Varying a minibinder against an HPr domain-containing protein

The target is a bacterial HPr domain-containing protein.

Target sequence: MTSKDESLYRDLIIVNELGLHARSAAKLAKTAQAADNGVWLQKGAERADAKQIIDILTLAAAKGDRVRVEIEKPEDLDTLNRIVELFASGFGE

Starting binder sequence: DLSKRTQQFIKDSIDILALLKIQLKGYKAELKRAIGNGDPKARIDLYKLKIKTMYQVIANIKKDIVGGKIFYALLIAAGADPNN

In silico complex, binder last:
């Protein structure tokens, strides 16, 4: 059985000028804290724990970069959706 | 509404600082465990680097808070409505 509507990941484009820097990485990590289970951020072959500000910063994700946000379990879909909104708003920047 | 956005920036920065301090405490605990477990030097050095970097990030967020508060005070002195 395939669930096309309940994907555990979203592919996103970074739209804010500064990308994932100290402030935007902290906003992402804070939002990810609401998840009961794992949340990851991937850029190419590099993967970071999205709850850890320093791990996010190691990706050096910049404006225009394609990233994937993935949650471990479907109970955290609300958190995934909030993260998507955060990326879409450019982290309020 | 510039004064409202400045207040939100300050509030957000305070919340960010709180998370940074929690994560810093966690990295310090992990470093202590790694030393006690006799982990490889490279792993211990990685934790030390993460802690050093976290202090730099914390310092930057503290500057944001101070700067935001100064900017807000200047806005109010210039006649900005604190409820806007």
């Amino acid at each position: 059985m395939t669930s096309k509507d309940e994907s555990l990941y979203r592919d996103l484009i970074i739209v804010n000028e500064l990308g994932l820097h100290a402030r935007s990485a902290a906003k992402l990590a804070k939002t990810a804290q609401a998840a009961d289970n794992g949340v990851w951020l991937q850029k190419g072959a590099e993967r970071a724990d999205a709850k850890q500000i320093i791990d996010i910063l190691t990706l050096a994700a910049a404006k225009g970069d394609r990233v994937r946000v993935e949650i471990e379990k479907p109970e955290d879909l609300d958190t995934l959706n909030r993260i998507v909104e955060l990326f879409a708003s450019g982290f309020g920047e | 509404d510039l004064s409202k956005r400045t207040q939100q920036f300050i509030k957000d920065s305070i919340d960010i600082l709180a998370l940074l301090k929690i994560q810093l405490k966690g990295y310090k605990a992990e470093l202590k465990r790694a030393i006690g477990n006799g982990d490889p030097k490279a792993r211990i050095d990685l934790y030390k680097l993460k802690i050093k970097t976290m202090y730099q990030v914390i310092a930057n967020i503290k500057k944001d808070i101070v700067g935001g508060k100064i900017f807000y005070a200047l806005l109010i002195a210039a006649g900005a409505d604190p409820n806007n």

Every structure and binding outcome here comes from computational prediction, and none from measurement.

1. The first design makes the substitution M54W in the binder's second helix, where Met54 rests against the target's Ile54. Given M54W, the variant is expected to fall short of the parent sequence in binding the target. It has no reliable modelled placement, so its contacts are unknown, but a rigid indole may fit poorly where flexible methionine sat. Met54 stays.

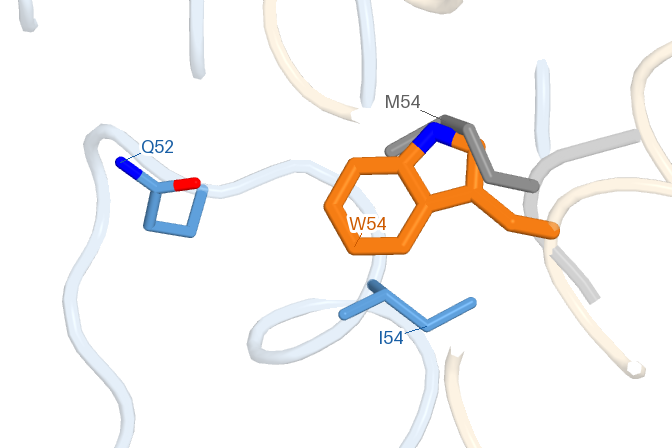
Close-up of M54W beside target Gln52 and Ile54, with the old side chain gray, the new one orange and target residues blue. Throughout, dashed lines are the polar contacts of just the one model drawn; the text goes by what most predictions agree on, which may be fewer bonds.

2. F9L/L20Y/T53G changes binder Phe9 and Leu20 in the first helix and Thr53 in the second, which touch target Arg23, Ile53 and Ile54, respectively. This variant's engagement with the target likely fades sharply, and it is dropped. No clear bound arrangement emerges. Tyrosine could crowd a nonpolar contact and glycine could loosen the helix, but their effects cannot be separated.

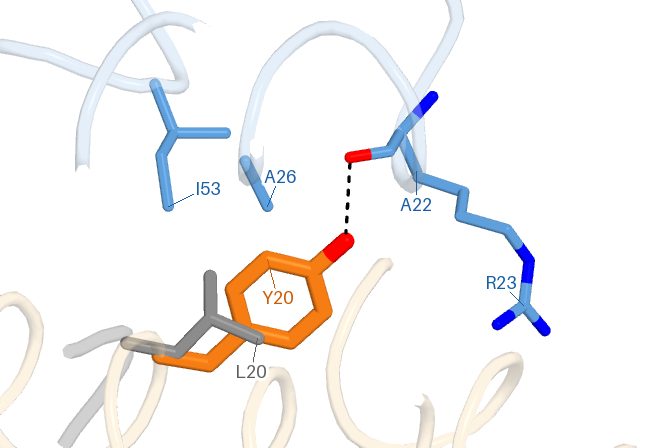
Close-up of L20Y with target Ala22, Arg23, Ala26 and Ile53.

3. K50F replaces the binder's Lys50, a second-helix residue that lies against target Ile54 and forms a salt bridge with target Asp55. Introducing K50F is predicted to leave binding about the same. Phe50 keeps the Ile54 contact and gives up the salt bridge, so nonpolar packing may make up for the charge pair, or the pair may contribute little. The parent sequence keeps lysine.

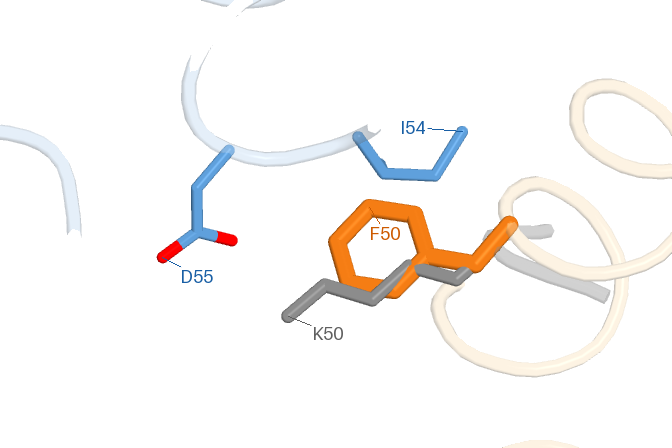
Close-up of K50F with target Ile54 and Asp55.

4. Farther along the second helix, D64W replaces binder Asp64, a salt-bridge partner of target Arg23. The binder bearing D64W is predicted to stick to the target far worse than the parent sequence. Its position on the target is uncertain. Tryptophan cannot balance arginine's positive charge and needs much more room, and either could explain the loss. Asp64 is retained.

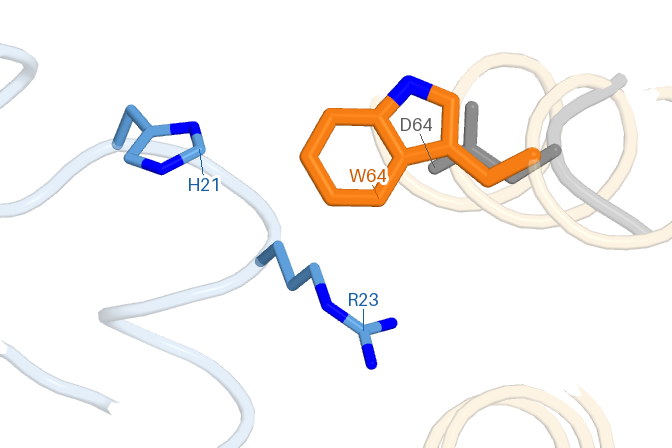
Close-up of D64W with target His21 and Arg23.

5. F9Y/L19G/L20I alters the binder's first helix, where Phe9 meets target Arg23, Leu19 spans target Ala29, Lys30, Gln33 and Ile53, and Leu20 also touches Ile53. According to the prediction, the combination makes the binder worse at holding the target, so it is set aside. Tyr9 still meets Arg23 and Ile20 reaches target Ala26 and Ile53, but Gly19 makes no lasting contact. Binder Ile16 shifts from Ala26 to target Lys27, and binder Met54 picks up Ile53. Losing the Leu19 side chain is a plausible cause, though it is not tested alone.

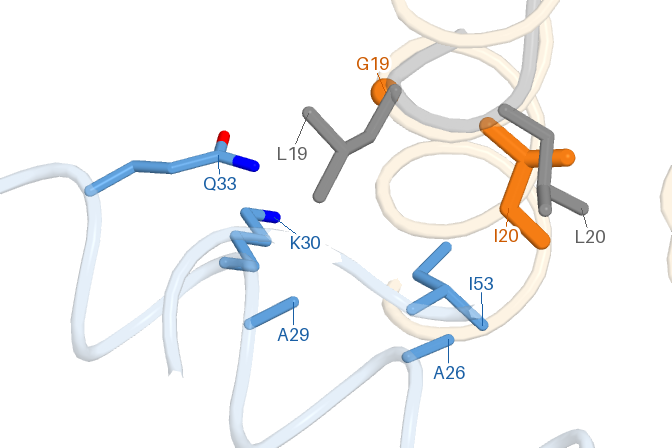
Close-up of L19G/L20I with target Ala26, Ala29, Lys30, Gln33 and Ile53.

6. F9Y/Q23T/T53W changes binder Phe9 and Thr53, next to target Arg23 and Ile54, along with Gln23 in the binder's first helix. That glutamine hydrogen-bonds to the backbone of target Lys51 and Ile53 and nestles against Gln52 and Ile53. Should these substitutions be adopted, the target is expected to be held far more weakly. The model finds no convincing complex. Threonine may be too short to reach the target backbone, although the larger aromatics could also contribute. The parent sequence stands.

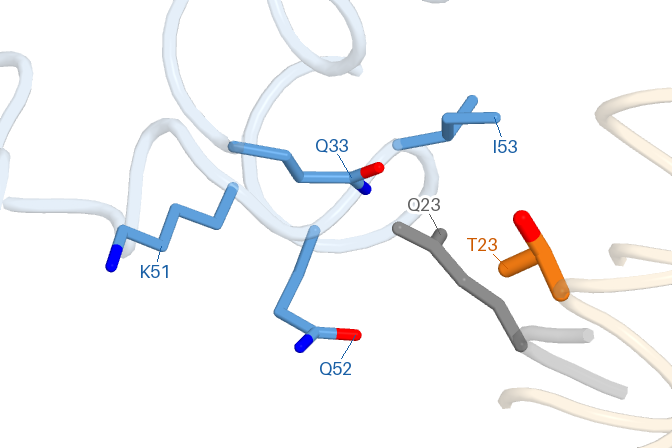
Close-up of Q23T with target Gln33, Lys51, Gln52 and Ile53.

7. F9L/S13D/I22E lies within the binder's first helix. Phe9 leans on target Arg23, Ser13 hydrogen-bonds to it, and Ile22 has no regular target partner. Given these substitutions, the variant is expected to roughly equal the parent sequence in binding. Asp13 forms a salt bridge with Arg23, Leu9 only grazes it, and Glu22 remains unengaged. Binder Leu19 and Gln23 lose their packing against target Ala29 and Ile53, respectively. The new charge pair may offset the lost packing, and the design is not carried forward.

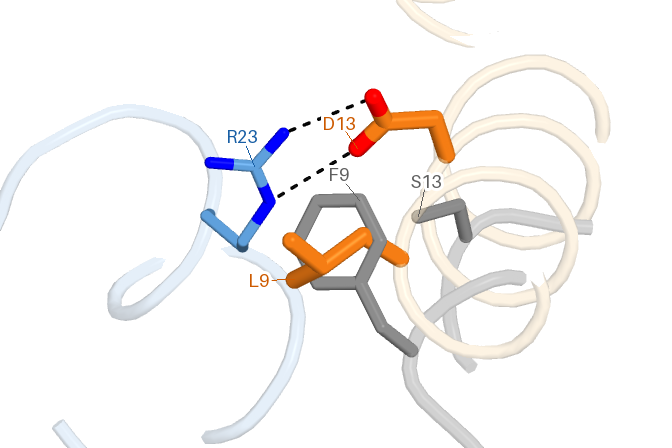
Close-up of F9L/S13D with target Arg23.

8. D15Y/T53H/M54F puts rings in place of binder Asp15, which touches target Lys30 from the first helix, and Thr53 and Met54, which both touch target Ile54. The variant's engagement with the target likely falls steeply, and it is discarded. There is no dependable bound structure to inspect. Crowding around Ile54 would agree with the M54W result, but removing a negative charge near Lys30 may matter too.

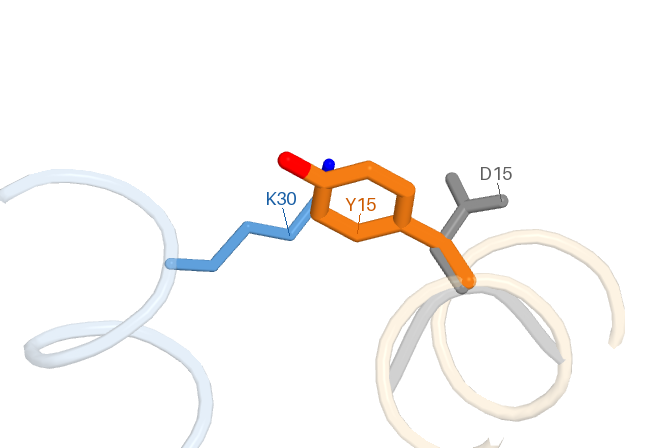
Close-up of D15Y with target Lys30, the variant laid onto the parent sequence's pose.

9. Q23Y changes only binder Gln23, the hydrogen-bond partner of the target backbone at Lys51 and Ile53. Introducing Q23Y is predicted to lower binding, so glutamine stays. The variant cannot be placed with confidence. Glutamine's amide can both donate and accept hydrogen bonds, and a tyrosine ring probably cannot present its hydroxyl in an equivalent position.

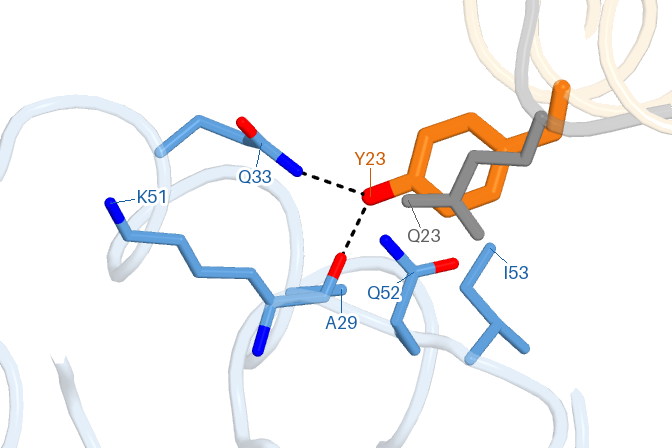
Close-up of Q23Y with target Ala29, Gln33, Lys51, Gln52 and Ile53.

10. Y27K replaces Tyr27 in the binder's first helix, which hydrogen-bonds to target Gln52 and sits against target Ile54. The binder bearing Y27K is predicted to stick to the target far better than the parent sequence. The new lysine only brushes target Gln52, Ile54 and Asp55, so direct contacts do not explain the gain. Attraction toward Asp55 or relief from a bulky ring are possibilities. This design becomes the parent sequence.

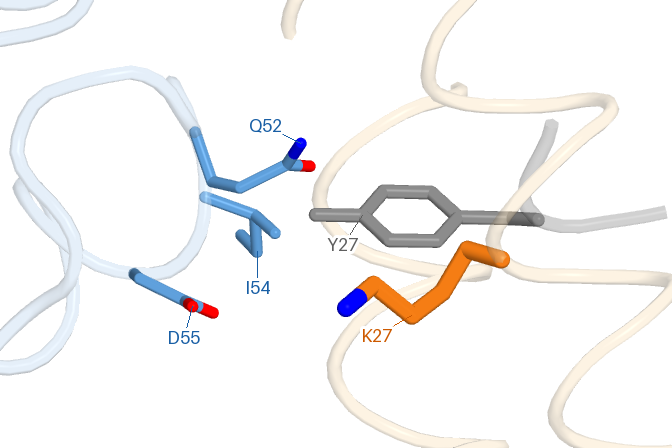
Close-up of Y27K with target Gln52, Ile54 and Asp55.

11. Q23R returns to binder Gln23, which in the new parent sequence still bonds to the backbone of target Lys51 and Ile53 and touches Gln52. According to the prediction, Q23R makes the binder much worse at holding the target. No trustworthy binding geometry results. Arginine is longer, positively charged and unable to accept hydrogen bonds through its side chain, so it probably cannot reproduce the amide's fit. The substitution is rejected.

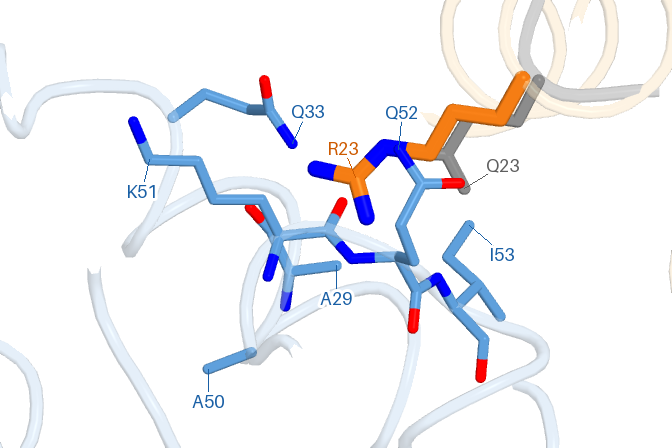
Close-up of Q23R near target Lys51, Gln52 and Ile53, the variant laid onto the parent sequence's pose.

12. S13T/Q23K/V57L replaces the backbone-binding Gln23 together with binder Ser13, hydrogen-bonded to target Arg23, and binder Val57, which meets target Ala22 from the second helix. Should this set be adopted, the predicted hold on the target will be far weaker, so the parent sequence is kept. The new contacts are unresolved. Losing glutamine fits the single substitutions at that position, though the other changes may share the blame.

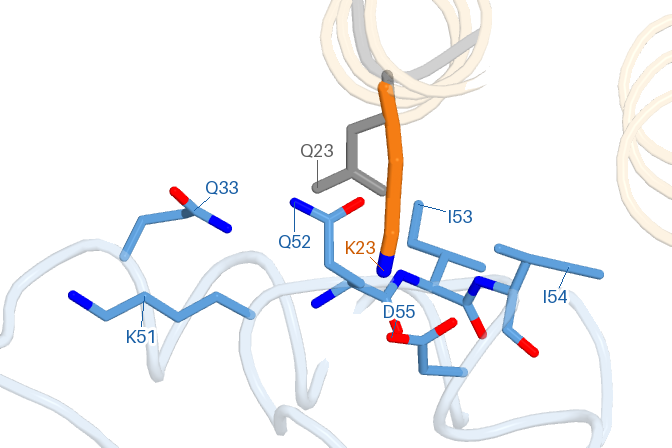
Close-up of Q23K near target Gln33 and Lys51 through Asp55, the variant laid onto the parent sequence's pose.

13. F9W/Q23D/D64L changes binder Gln23 at the target backbone, plus binder Phe9 and Asp64, which engage target Arg23 through packing and a salt bridge. Given these substitutions, the variant is expected to fall far short of the parent sequence in binding. It settles into no credible complex and is dropped. Aspartate is shorter than glutamine and lacks its hydrogen-bond donor, while leucine cannot pair with arginine's charge, so both regions may suffer.

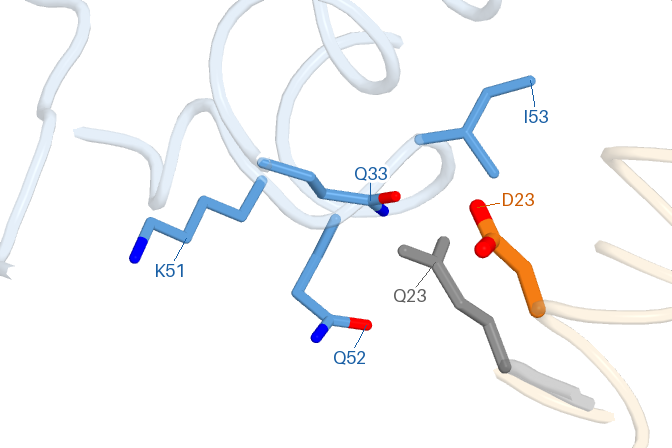
Close-up of Q23D with target Gln33, Lys51, Gln52 and Ile53.

14. F9L/D15G/I61M involves binder Phe9, against target Arg23, binder Asp15, now touching and salt-bridged to target Lys30, and binder Ile61, which skims Arg23 from the second helix. This variant's engagement with the target likely fades. Leu9 still packs against Arg23 and Met61 stays marginal, but Gly15 loses Lys30. Binder Asp64 also loses its bridge to Arg23, and binder Leu19 its contact with target Ala29. Lost charge pairing and glycine's poor helix propensity are plausible causes. None of these substitutions is kept.

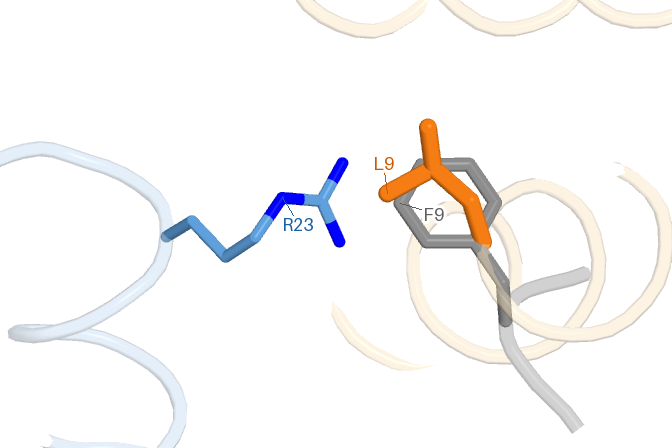
Close-up of F9L with target Arg23.

15. I16T/T53M/F71Y changes binder Ile16, which meets target Ala26 from the first helix, Thr53, beside target Ile54, and Phe71, a second-helix residue with no consistent target contact. Introducing them is predicted to raise binding greatly. Thr16 fits against target Ala22, Arg23 and Ala26, Met53 keeps the Ile54 contact, and Tyr71 remains unengaged. Binder Asp12 now touches Arg23 and forms a salt bridge with target Lys27, and binder Val57 reaches target Leu57, while binder Asp15 loses its Lys30 bridge and Leu19 its Ala29 contact. The smaller threonine may let the helix settle closer, and methionine may cover Ile54 better, but neither is isolated. All three substitutions enter the parent sequence.

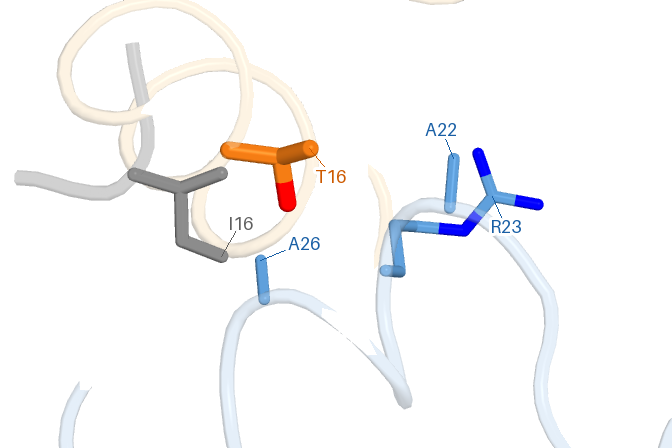
Close-up of I16T with target Ala22, Arg23 and Ala26.

16. N60D adds a negative charge at binder Asn60, a second-helix position without a stable target partner. The binder bearing N60D is predicted to stick about as well as the parent sequence. Asp60 is similarly unengaged, which probably explains the tolerance, although binder Gln23 loses its packing against target Ile53. Asn60 stays.

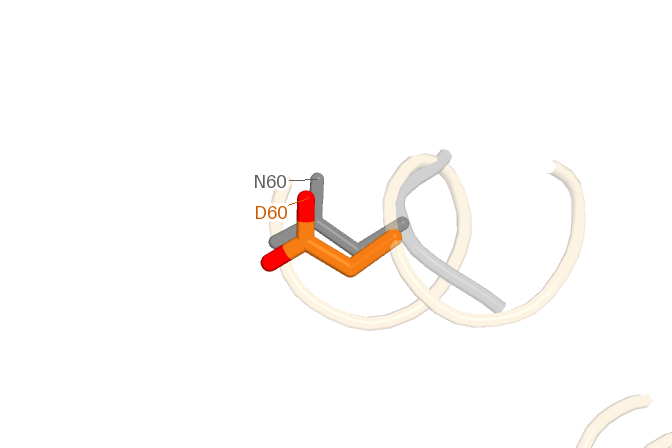
Close-up of N60D, with no target residue near enough to be drawn.

17. S13E/L20F/I61L replaces binder Ser13, now only in glancing contact with target Arg23, Leu20, against target Ile53, and Ile61, at the fringe of target Ala22 and Arg23. According to the prediction, the combination makes the binder far worse at holding the target. Glu13 gains packing and a salt bridge with Arg23, Phe20 touches target Ile53 and Ile54, and Leu61 grazes Ala22. However, binder Thr16 loses its packing and Asp64 its salt bridge with Arg23. Glutamate may draw the arginine from those partners, or phenylalanine may wedge the surfaces apart. The parent sequence is unchanged.

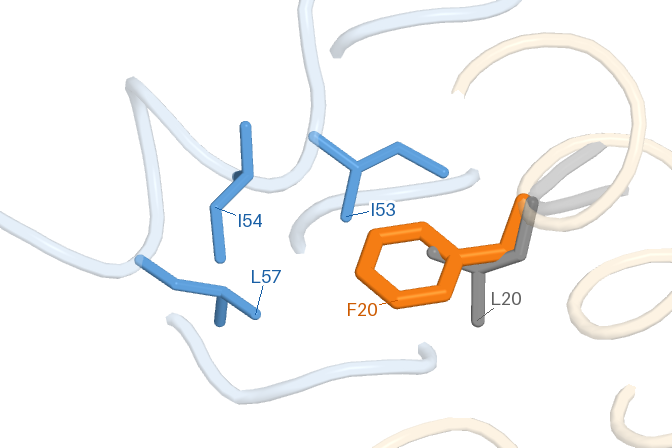
Close-up of L20F with target Ile53, Ile54 and Leu57.

The best of the series is design 15, which carries I16T/Y27K/T53M/F71Y relative to the start. It has a confidently modelled interface and is predicted to bind far better than the starting binder.

Final binder sequence: DLSKRTQQFIKDSIDTLALLKIQLKGKKAELKRAIGNGDPKARIDLYKLKIKMMYQVIANIKKDIVGGKIYYALLIAAGADPNN

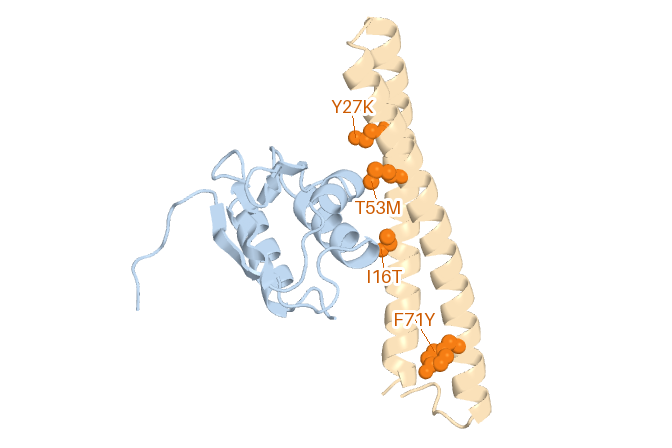
The whole final complex, with the target pale blue, the binder pale orange and side chains that differ from the start as orange spheres.

For this target, the predictions favor glutamine at binder position 23, hydrogen-bonded to the backbone of target Lys51 and Ile53. Every design that replaces it fares worse. Around it they favor aliphatic side chains: binder Leu19 and Leu20 on target Ile53, Met53 and Met54 on target Ile54, and Val57 on target Leu57. Binder position 50 accepts lysine or phenylalanine, while position 27 strongly prefers lysine to tyrosine despite little direct contact.

Along the target helix bearing Arg23, the favored binder has Phe9 and a compact Thr16 for packing, with Asp64 and Asp12 paired to target Arg23 and Lys27. The predictions argue against tryptophan at binder positions 54 and 64 and, less certainly because the substitutions come in groups, against aromatics at 20 and glycine at 15, 19 or 53. They also give no reason to add an acidic partner for Arg23 at position 13 if existing contacts are lost along the way.